User: The target is the dual adapter for phosphotyrosine and 3-phosphotyrosine and 3-phosphoinositide.

Target sequence: FWASLGAFLFQLGTKEGYLTKQGGLVKTWKTRWFTLHRNELKYFKDQMSPEPIRILDLTECSAVQFDYSQERVNCFCLVFPFRTFYLCAKTGVEADEWIKILRWKLSQIRKQLDQREGTIRSRSFIFK

Starting nanobody, numbered sequentially like the target: EVQLQASGGGFVQPGGSLRLSCAASGATSDFSVSGWFRQAPGKEREFVSAILSFLPSSHYYADSVKGRFTISRDNSKNTVYLQMNSLRAEDTATYYCAWIPLDDIYSLPIYWGQGTQVTVSS

Here is the predicted structure of the unmutated complex.
Amino acid sequence: FWASLGAFLFQLGTKEGYLTKQGGLVKTWKTRWFTLHRNELKYFKDQMSPEPIRILDLTECSAVQFDYSQERVNCFCLVFPFRTFYLCAKTGVEADEWIKILRWKLSQIRKQLDQREGTIRSRSFIFK
Amino acid sequence: EVQLQASGGGFVQPGGSLRLSCAASGATSDFSVSGWFRQAPGKEREFVSAILSFLPSSHYYADSVKGRFTISRDNSKNTVYLQMNSLRAEDTATYYCAWIPLDDIYSLPIYWGQGTQVTVSS
């Protein structure tokens, strides 16, 4: 039972696929292969690339938002303290699914942080 | 109160097909998993397939059923289906539907339906 459940839980909340991303220095649009595992969003030159161009730590991401400011459709953005990433999916369904799973990840991260803040506050009280 | 009603089991020959249904009531969460587990005689209950309520394209399958089983969901009826094709003797088991709220993945309560028997024999 636990081995089978563990295999399912390992797969839970994973997603991968191509998204078109705005570049950092040169604001051109590049198609990248994205993978989501645990709290890491990685992107690669393509699906066959062995090393990611970048690994994004979702614990640093504050928001996932629809982006209607681009001349491209099906766009959303990921807000980080150091940079906002602008992404566009091929279809509206894909964009919606990416937004939903990323927002769900952020909600789980926030819930865990709130629990840790509560625990720290309780421990502080005890050591006073 | 969460209640799950599983149905659609039966007796079928190898290579045959069956469709299981699981109707849920009281399963209220914006983020949840609906899925199927099975338990053969003398074995532990094992994962079969699952679908996320908020990502209908996110389908999960045990390796042993990939390509043969298909999970789907009718949101209007709050019902999950398992289409089982190319059935084999090793698929013989009691099939349980499950609902798992994902509000806190560190707690992960599992709500079980009653089992429905699937028997694959010549």

All structures and binding effects here are computed estimates, untested by experiment.

Is p.Ala50Phe + p.Asp104Leu likely to make the binder stickier toward the target?

Model: No, likely less sticky, so the starting design stays. Ala50 in CDR2 rests against target Phe8, while Asp104 in CDR3 touches target Lys111 and hydrogen-bonds to Gln115. The variant has no reliable pose, so contacts cannot explain the loss, though a ring at position 50 may crowd target Phe8.

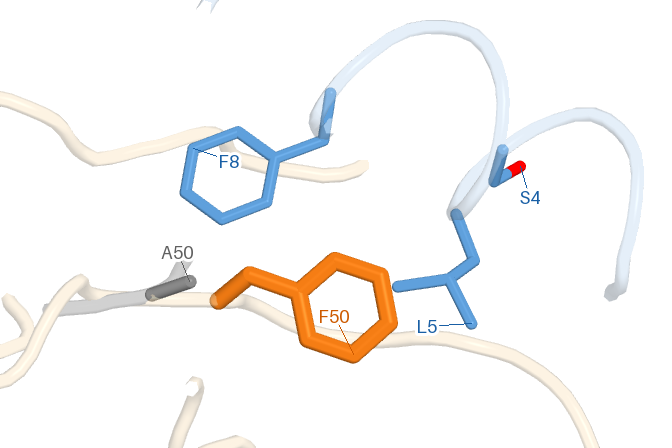
The p.Ala50Phe site near target Ser4, Leu5 and Phe8, with the old side chain gray, the new one orange and target residues blue. Here and below, any dashes link polar atoms that lie close in one sampled model; the text follows the consensus of the predictions, so the two can differ.

User: What's the likely effect of p.Tyr106Leu + p.Leu108Ile?

Model: Likely no real change in binding, and neither mutation is kept. In CDR3, Leu106 gives up tyrosine's hydrogen bond to target Gln112 and only grazes Gln115. Ile108 nearly lets go of target Leu9, and binder Ile110 leaves target Leu5. These contacts appear dispensable here.

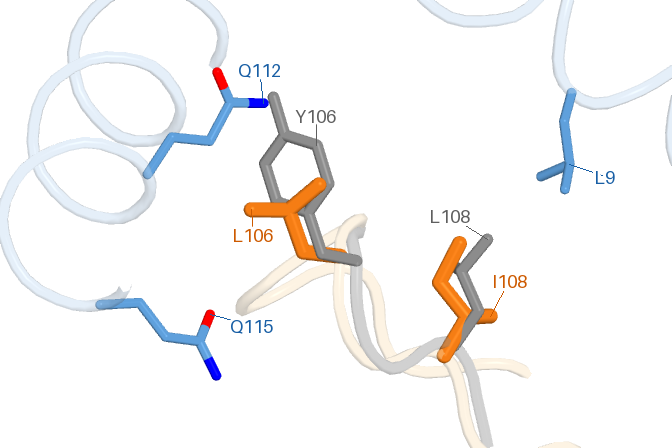
Mutations p.Tyr106Leu + p.Leu108Ile beside target Leu9, Gln112 and Gln115.

User: Is the p.Leu102Met + p.Tyr106Gln version a better binder than the best design so far?

Model: No, they're predicted to be on par, so nothing changes. Met102 in CDR3, flexible and hydrophobic, keeps leucine's contacts with target Leu12 and Trp104 and adds a backbone hydrogen bond to the latter. Gln106 trades target Gln112 for Gln115, again suggesting that tyrosine's hydrogen bond is optional.

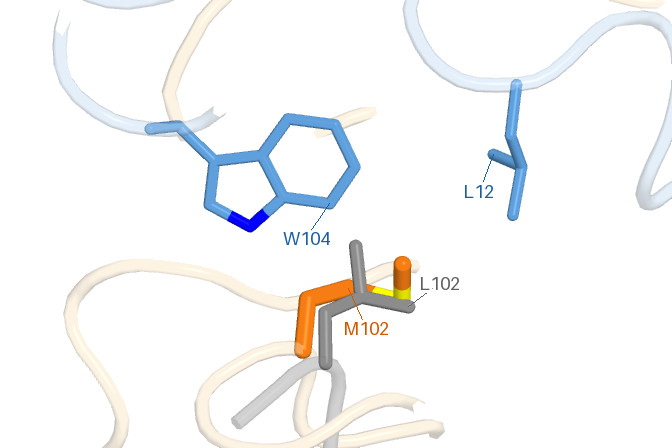
The p.Leu102Met site with target Leu12 and Trp104.

User: Label the p.Phe31Ser + p.Asp103Ala variant as gain, loss or neutral for binding.

Model: Neutral, by prediction, and it is set aside. Ser31 in CDR1 loses most of phenylalanine's contact with target Trp104, at surprisingly little cost. Ala103 in CDR3 still hydrogen-bonds to target Gln108 and Lys111, because those bonds use its backbone and need no acidic side chain.

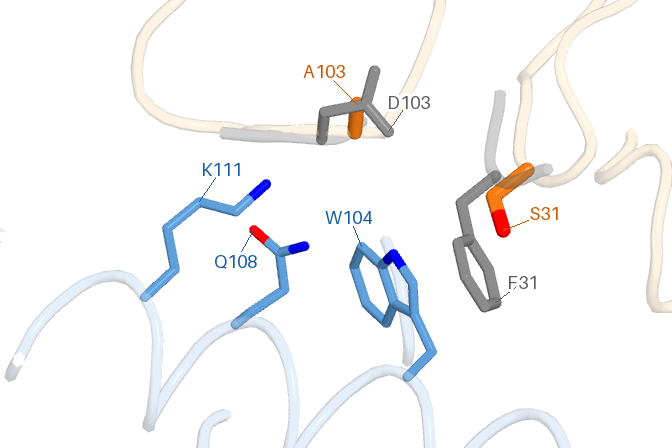
Mutations p.Phe31Ser + p.Asp103Ala near target Trp104, Gln108 and Lys111.

User: Is p.Leu55Ile + p.Leu102Met likely to make the binder stickier?

Model: No, likely unchanged, so the starting design remains. Ile55 in CDR2 lies against target Glu97 and Ile101 just as leucine does, and Met102 again covers target Leu12 and Trp104. Both swaps preserve hydrophobic character and approximate size, which probably explains the tolerance.

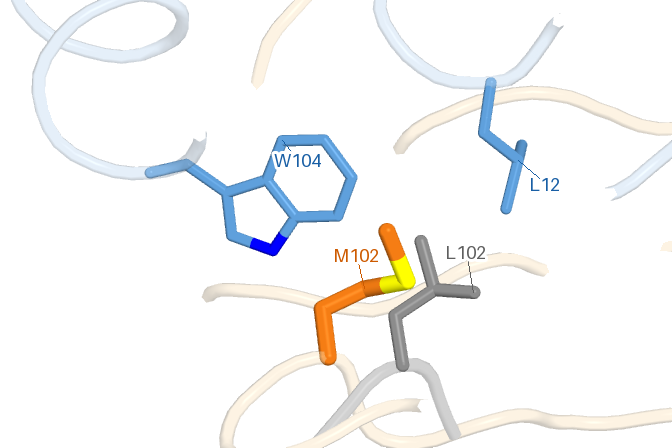
Target Leu12 and Trp104 around p.Leu102Met.

User: What's the likely effect of p.Phe31Trp + p.Ser34Met?

Model: Likely a gain in binding, making this the best design so far. Trp31 keeps the contact with target Trp104, and its larger ring also reaches Ser107. Binder Leu52 picks up target Leu12, while Ile110 leaves target Leu5. Position 34 in CDR1 makes no lasting target contact either way. The broader ring is a plausible cause, but methionine could help indirectly.

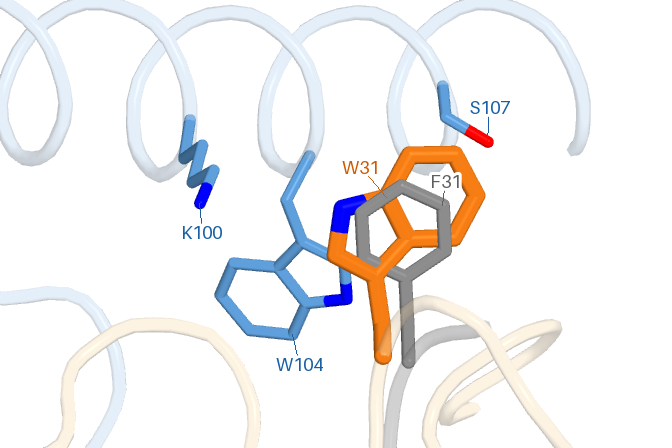
The p.Phe31Trp site with target Lys100, Trp104 and Ser107.

User: Does adding p.Val33Phe + p.Leu102Tyr give a better binder?

Model: No, it's predicted to be poorer, and both are dropped. Phe33 in CDR1 extends beyond valine's partner, target Phe8, to Leu12, while Tyr102 loses that same leucine. The binder shifts, and its framework residues Phe37 and Phe47 come away from target Phe1 and Ser4, respectively. Two added rings may be too much bulk here.

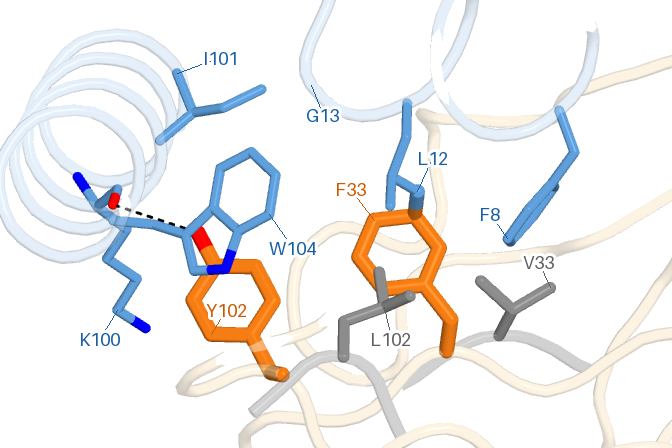
Mutations p.Val33Phe + p.Leu102Tyr near target Phe8, Leu12 and Trp104.

User: Is p.Phe54Ala + p.Asp104Asn a gain, a loss or neutral?

Model: A predicted gain, and both join the best design so far. Phe54 in CDR2 lies on target Lys100 and Trp104, whereas alanine only brushes Lys100. Binder Trp31 now leaves target Ser107 for Lys100 and Ile101, and binder Leu55 also reaches Lys100, so removing the ring may let its neighbors settle in. Asn104 keeps aspartate's contact with target Lys111 without the charge. Either mutation could contribute.

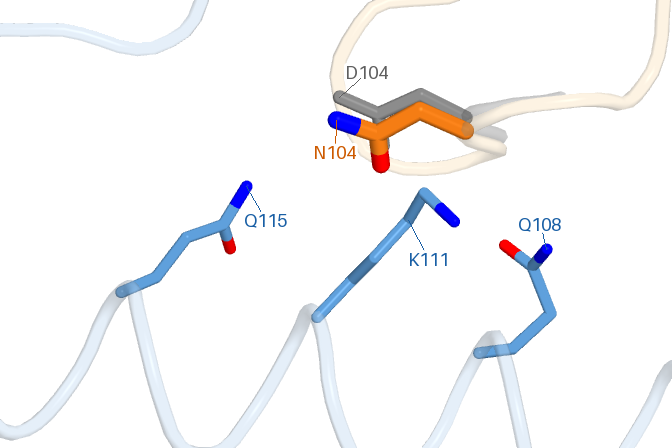
The p.Asp104Asn site with target Gln108, Lys111 and Gln115.

User: Is p.Leu52Gly + p.Leu55Asp likely to make the binder stickier?

Model: No, likely far less sticky, so both leucines stay. In CDR2, Leu52 covers target Leu12, and Leu55 spans target Glu97, Lys100 and Ile101. No dependable pose emerges for the variant. Plausibly, glycine removes hydrophobic surface and loosens the loop, while aspartate brings a negative charge toward target Glu97.

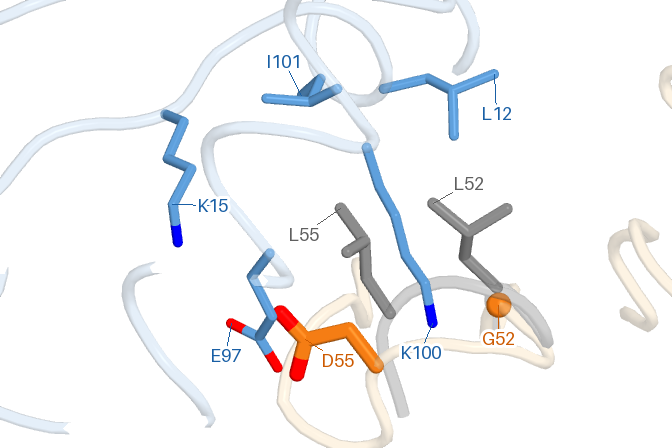
Mutations p.Leu52Gly + p.Leu55Asp, laid onto the earlier design's pose, near target Leu12, Glu97, Lys100 and Ile101.

User: What's the likely effect of p.Ala54Pro + p.Ile100Glu?

Model: Likely a large loss in binding, and neither is kept. Ala54 only skims target Lys100, as Ile100 in CDR3 does target Phe8. With the variant's pose uncertain, the cause is conjecture: proline may distort CDR2, or glutamate may bury a charge beside a hydrophobic patch.

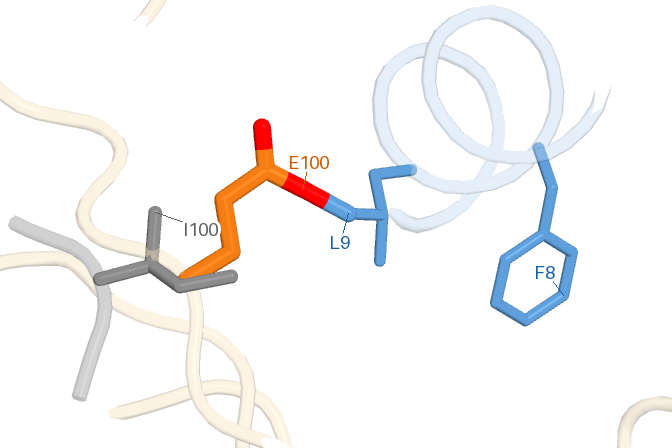
The p.Ile100Glu site beside target Phe8 and Leu9.

User: Does p.Val33Ala + p.Pro101Asn bind better than the best design so far?

Model: Yes, it's predicted to, and both mutations carry forward. Ala33 still meets target Phe8 with less bulk, while position 101 in CDR3 has no stable target contact before or after. Binder Leu108 gains target Leu5, but Leu102 loses its packing against target Trp104 and its bond to Gln108. The contacts don't clearly explain the gain, though replacing proline may let CDR3 relax.

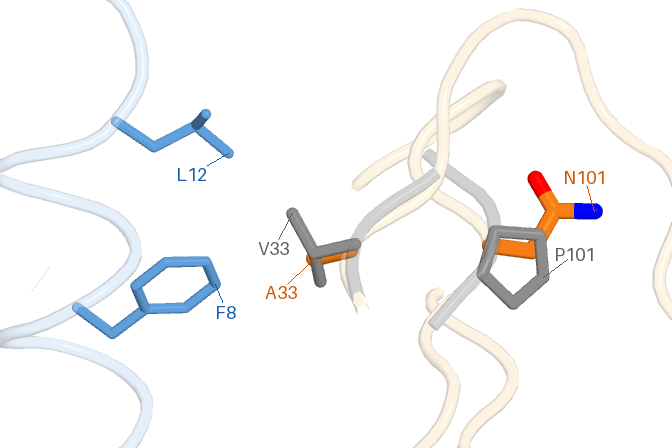
Mutations p.Val33Ala + p.Pro101Asn with target Phe8 and Leu12.

User: How would you label p.Asp103Glu + p.Tyr106Pro: gain, loss or neutral?

Model: A large predicted loss, so it is discarded. Glu103 retains the backbone bonds to target Gln108 and Lys111. Tyr106 by now lies along target Gln108, Lys111, Gln112 and Gln115, and proline loses them all, while binder Ile105 stops packing against Gln108. Since leucine and glutamine are tolerated at 106 in earlier designs, proline's backbone constraint may matter as well as the missing ring.

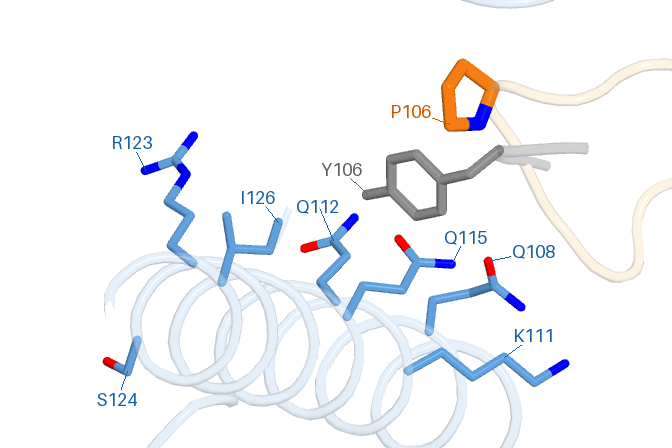
The p.Tyr106Pro site with target Gln108, Lys111, Gln112 and Gln115.

User: Is p.Asp103Phe + p.Ile105Pro likely to make the binder stickier?

Model: No, likely much less sticky, and neither is adopted. Both CDR3 positions lose their backbone hydrogen bonds to target Gln108, and Pro105 also loses isoleucine's contact with target Trp104. Proline has no amide hydrogen to donate and may bend the loop away, although phenylalanine could share the blame.

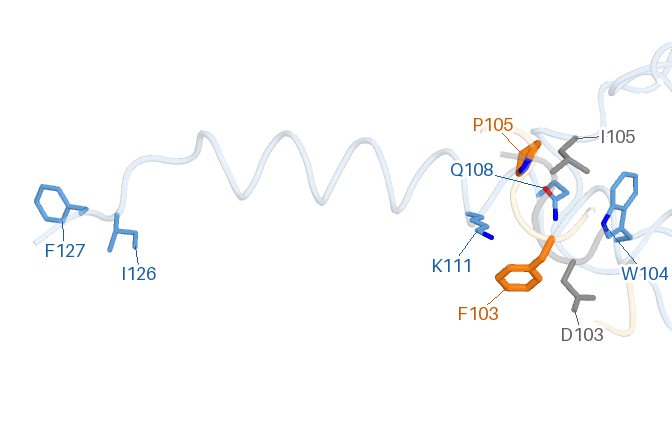
Mutations p.Asp103Phe + p.Ile105Pro near target Trp104, Gln108 and Lys111.

User: What's the likely effect of p.Ile105Leu + p.Ser107Gln?

Model: Likely no real change in binding, so the best design so far stands. Leu105 preserves isoleucine's contacts with target Trp104 and Gln108, including the backbone bond, and adds Phe127. Ser107 in CDR3 hardly reaches target Gln115, so little seems lost when glutamine makes no lasting contact.

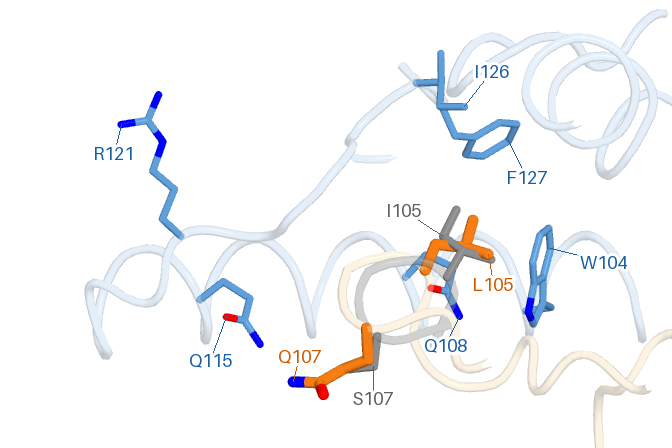
Mutations p.Ile105Leu + p.Ser107Gln near target Trp104, Gln108, Gln115 and Phe127.

User: Is the p.Pro56Leu + p.Leu102Phe version a better binder?

Model: No, it's predicted to be much poorer and is set aside. Phe102 keeps target Leu12 and adds packing against Trp104, so its contacts don't explain the drop. Position 56 in CDR2 stays off the target, but neighboring Leu55 loses target Ile101. The loop may change shape, or an aromatic residue at 102 may fit badly.

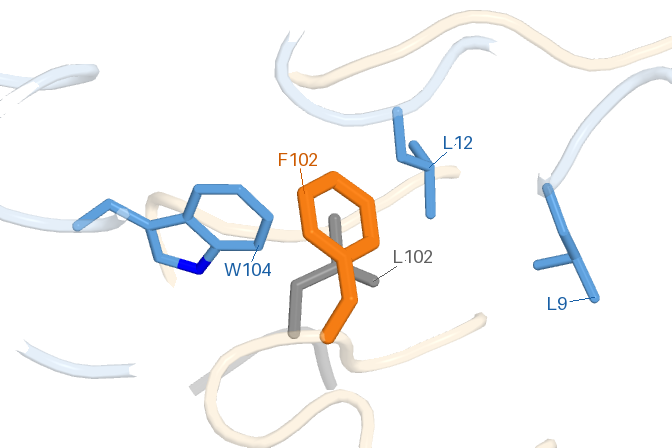
The p.Leu102Phe site with target Leu9, Leu12 and Trp104.

User: Label p.Trp31Leu + p.Leu108Val as gain, loss or neutral.

Model: A large loss in predicted binding, so neither is kept. Leu31 holds only target Trp104, giving up tryptophan's reach to Lys100 and Ile101. The shorter Val108 keeps target Leu9 but loses Leu5. Serine is tolerated at 31 in the starting design, so tryptophan may matter more once binder Phe54 is gone.

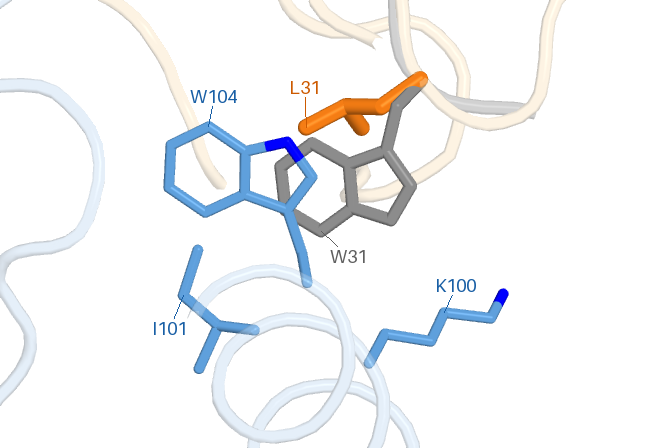
The p.Trp31Leu site with target Lys100, Ile101 and Trp104.

User: Is p.Pro56Ala + p.Leu108Phe likely to make the binder stickier?

Model: No, likely less sticky, and both are dropped. Ala56 gains a backbone hydrogen bond to target Glu97, and Phe108 touches target Leu5 and Leu9 as leucine does. The contacts leave the loss unexplained, though both designs replacing Pro56 fare worse, hinting that it braces CDR2.

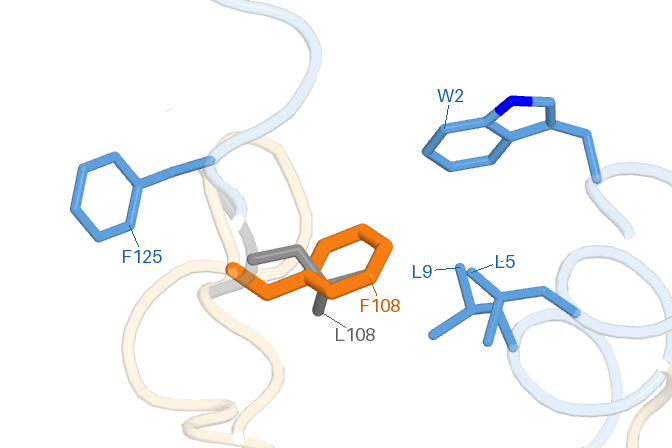
The p.Leu108Phe site near target Trp2, Leu5, Leu9 and Phe125.

User: What's the likely effect of p.Leu55Gln + p.Leu108Phe?

Model: Likely a large loss in binding, so neither carries forward. Gln55 hydrogen-bonds to the backbone of target Glu97 but abandons Lys100 and Ile101, and binder Trp31 also loses Lys100. Phe108 again keeps target Leu5 and Leu9. With isoleucine tolerated at 55 and both polar replacements appearing in much poorer designs, this site seems to prefer a hydrophobic side chain.

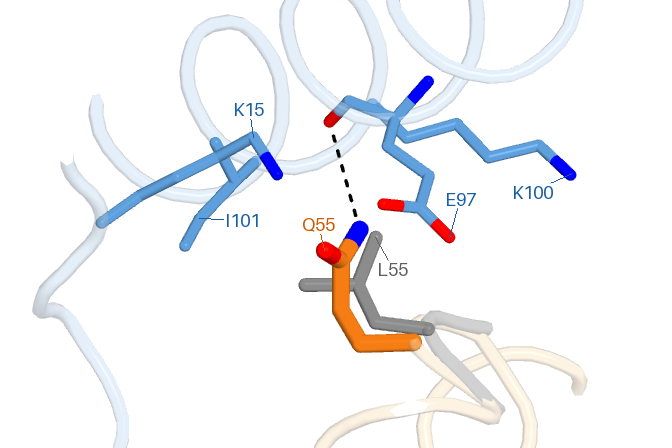
The p.Leu55Gln site with target Glu97, Lys100 and Ile101.

User: Which design is best overall, and what does this target want?

Model: The best carries p.Phe31Trp + p.Val33Ala + p.Ser34Met + p.Phe54Ala + p.Pro101Asn + p.Asp104Asn. It is predicted to bind far better than the start, with moderate confidence in its interface.

Its sequence is: EVQLQASGGGFVQPGGSLRLSCAASGATSDWSAMGWFRQAPGKEREFVSAILSALPSSHYYADSVKGRFTISRDNSKNTVYLQMNSLRAEDTATYYCAWINLDNIYSLPIYWGQGTQVTVSS

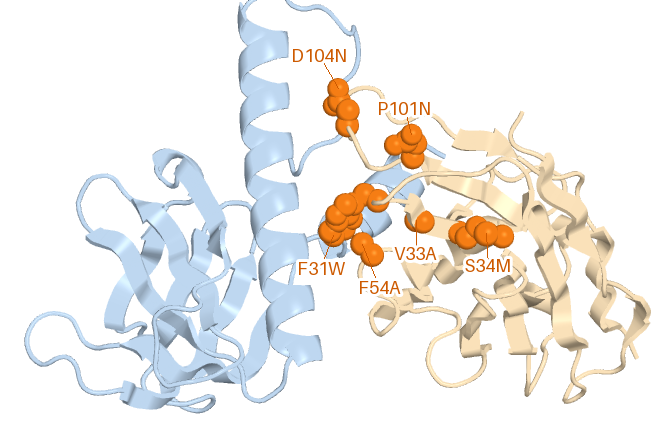
The whole final complex, with the target pale blue, the binder pale orange and side chains that differ from the start as orange spheres.

The predictions favor hydrophobic coverage of two helical stretches, though paired mutations leave individual contributions uncertain. Around target Leu5, Phe8, Leu9 and Leu12, they favor small binder residues at 33 and 50 and aliphatic ones at 52, 102 and 108. The binder's unchanged framework aromatics, Phe37, Phe47, Tyr60 and Trp112, cover this stretch and target Phe1.

Against target Lys100, Ile101 and Trp104, they favor binder Trp31 with a small residue at 54, and leucine or isoleucine at 55. Farther along, CDR3's backbone bonds to target Gln108 and Lys111, with Asn104, isoleucine or leucine at 105, and Tyr106 lying against that helix.

The predictions disfavor designs that put rings at binder positions 33, 50, 102 or 108, polar residues at 55 or 100, glycine at 52, or proline at 54, 105 or 106, and those that replace Pro56.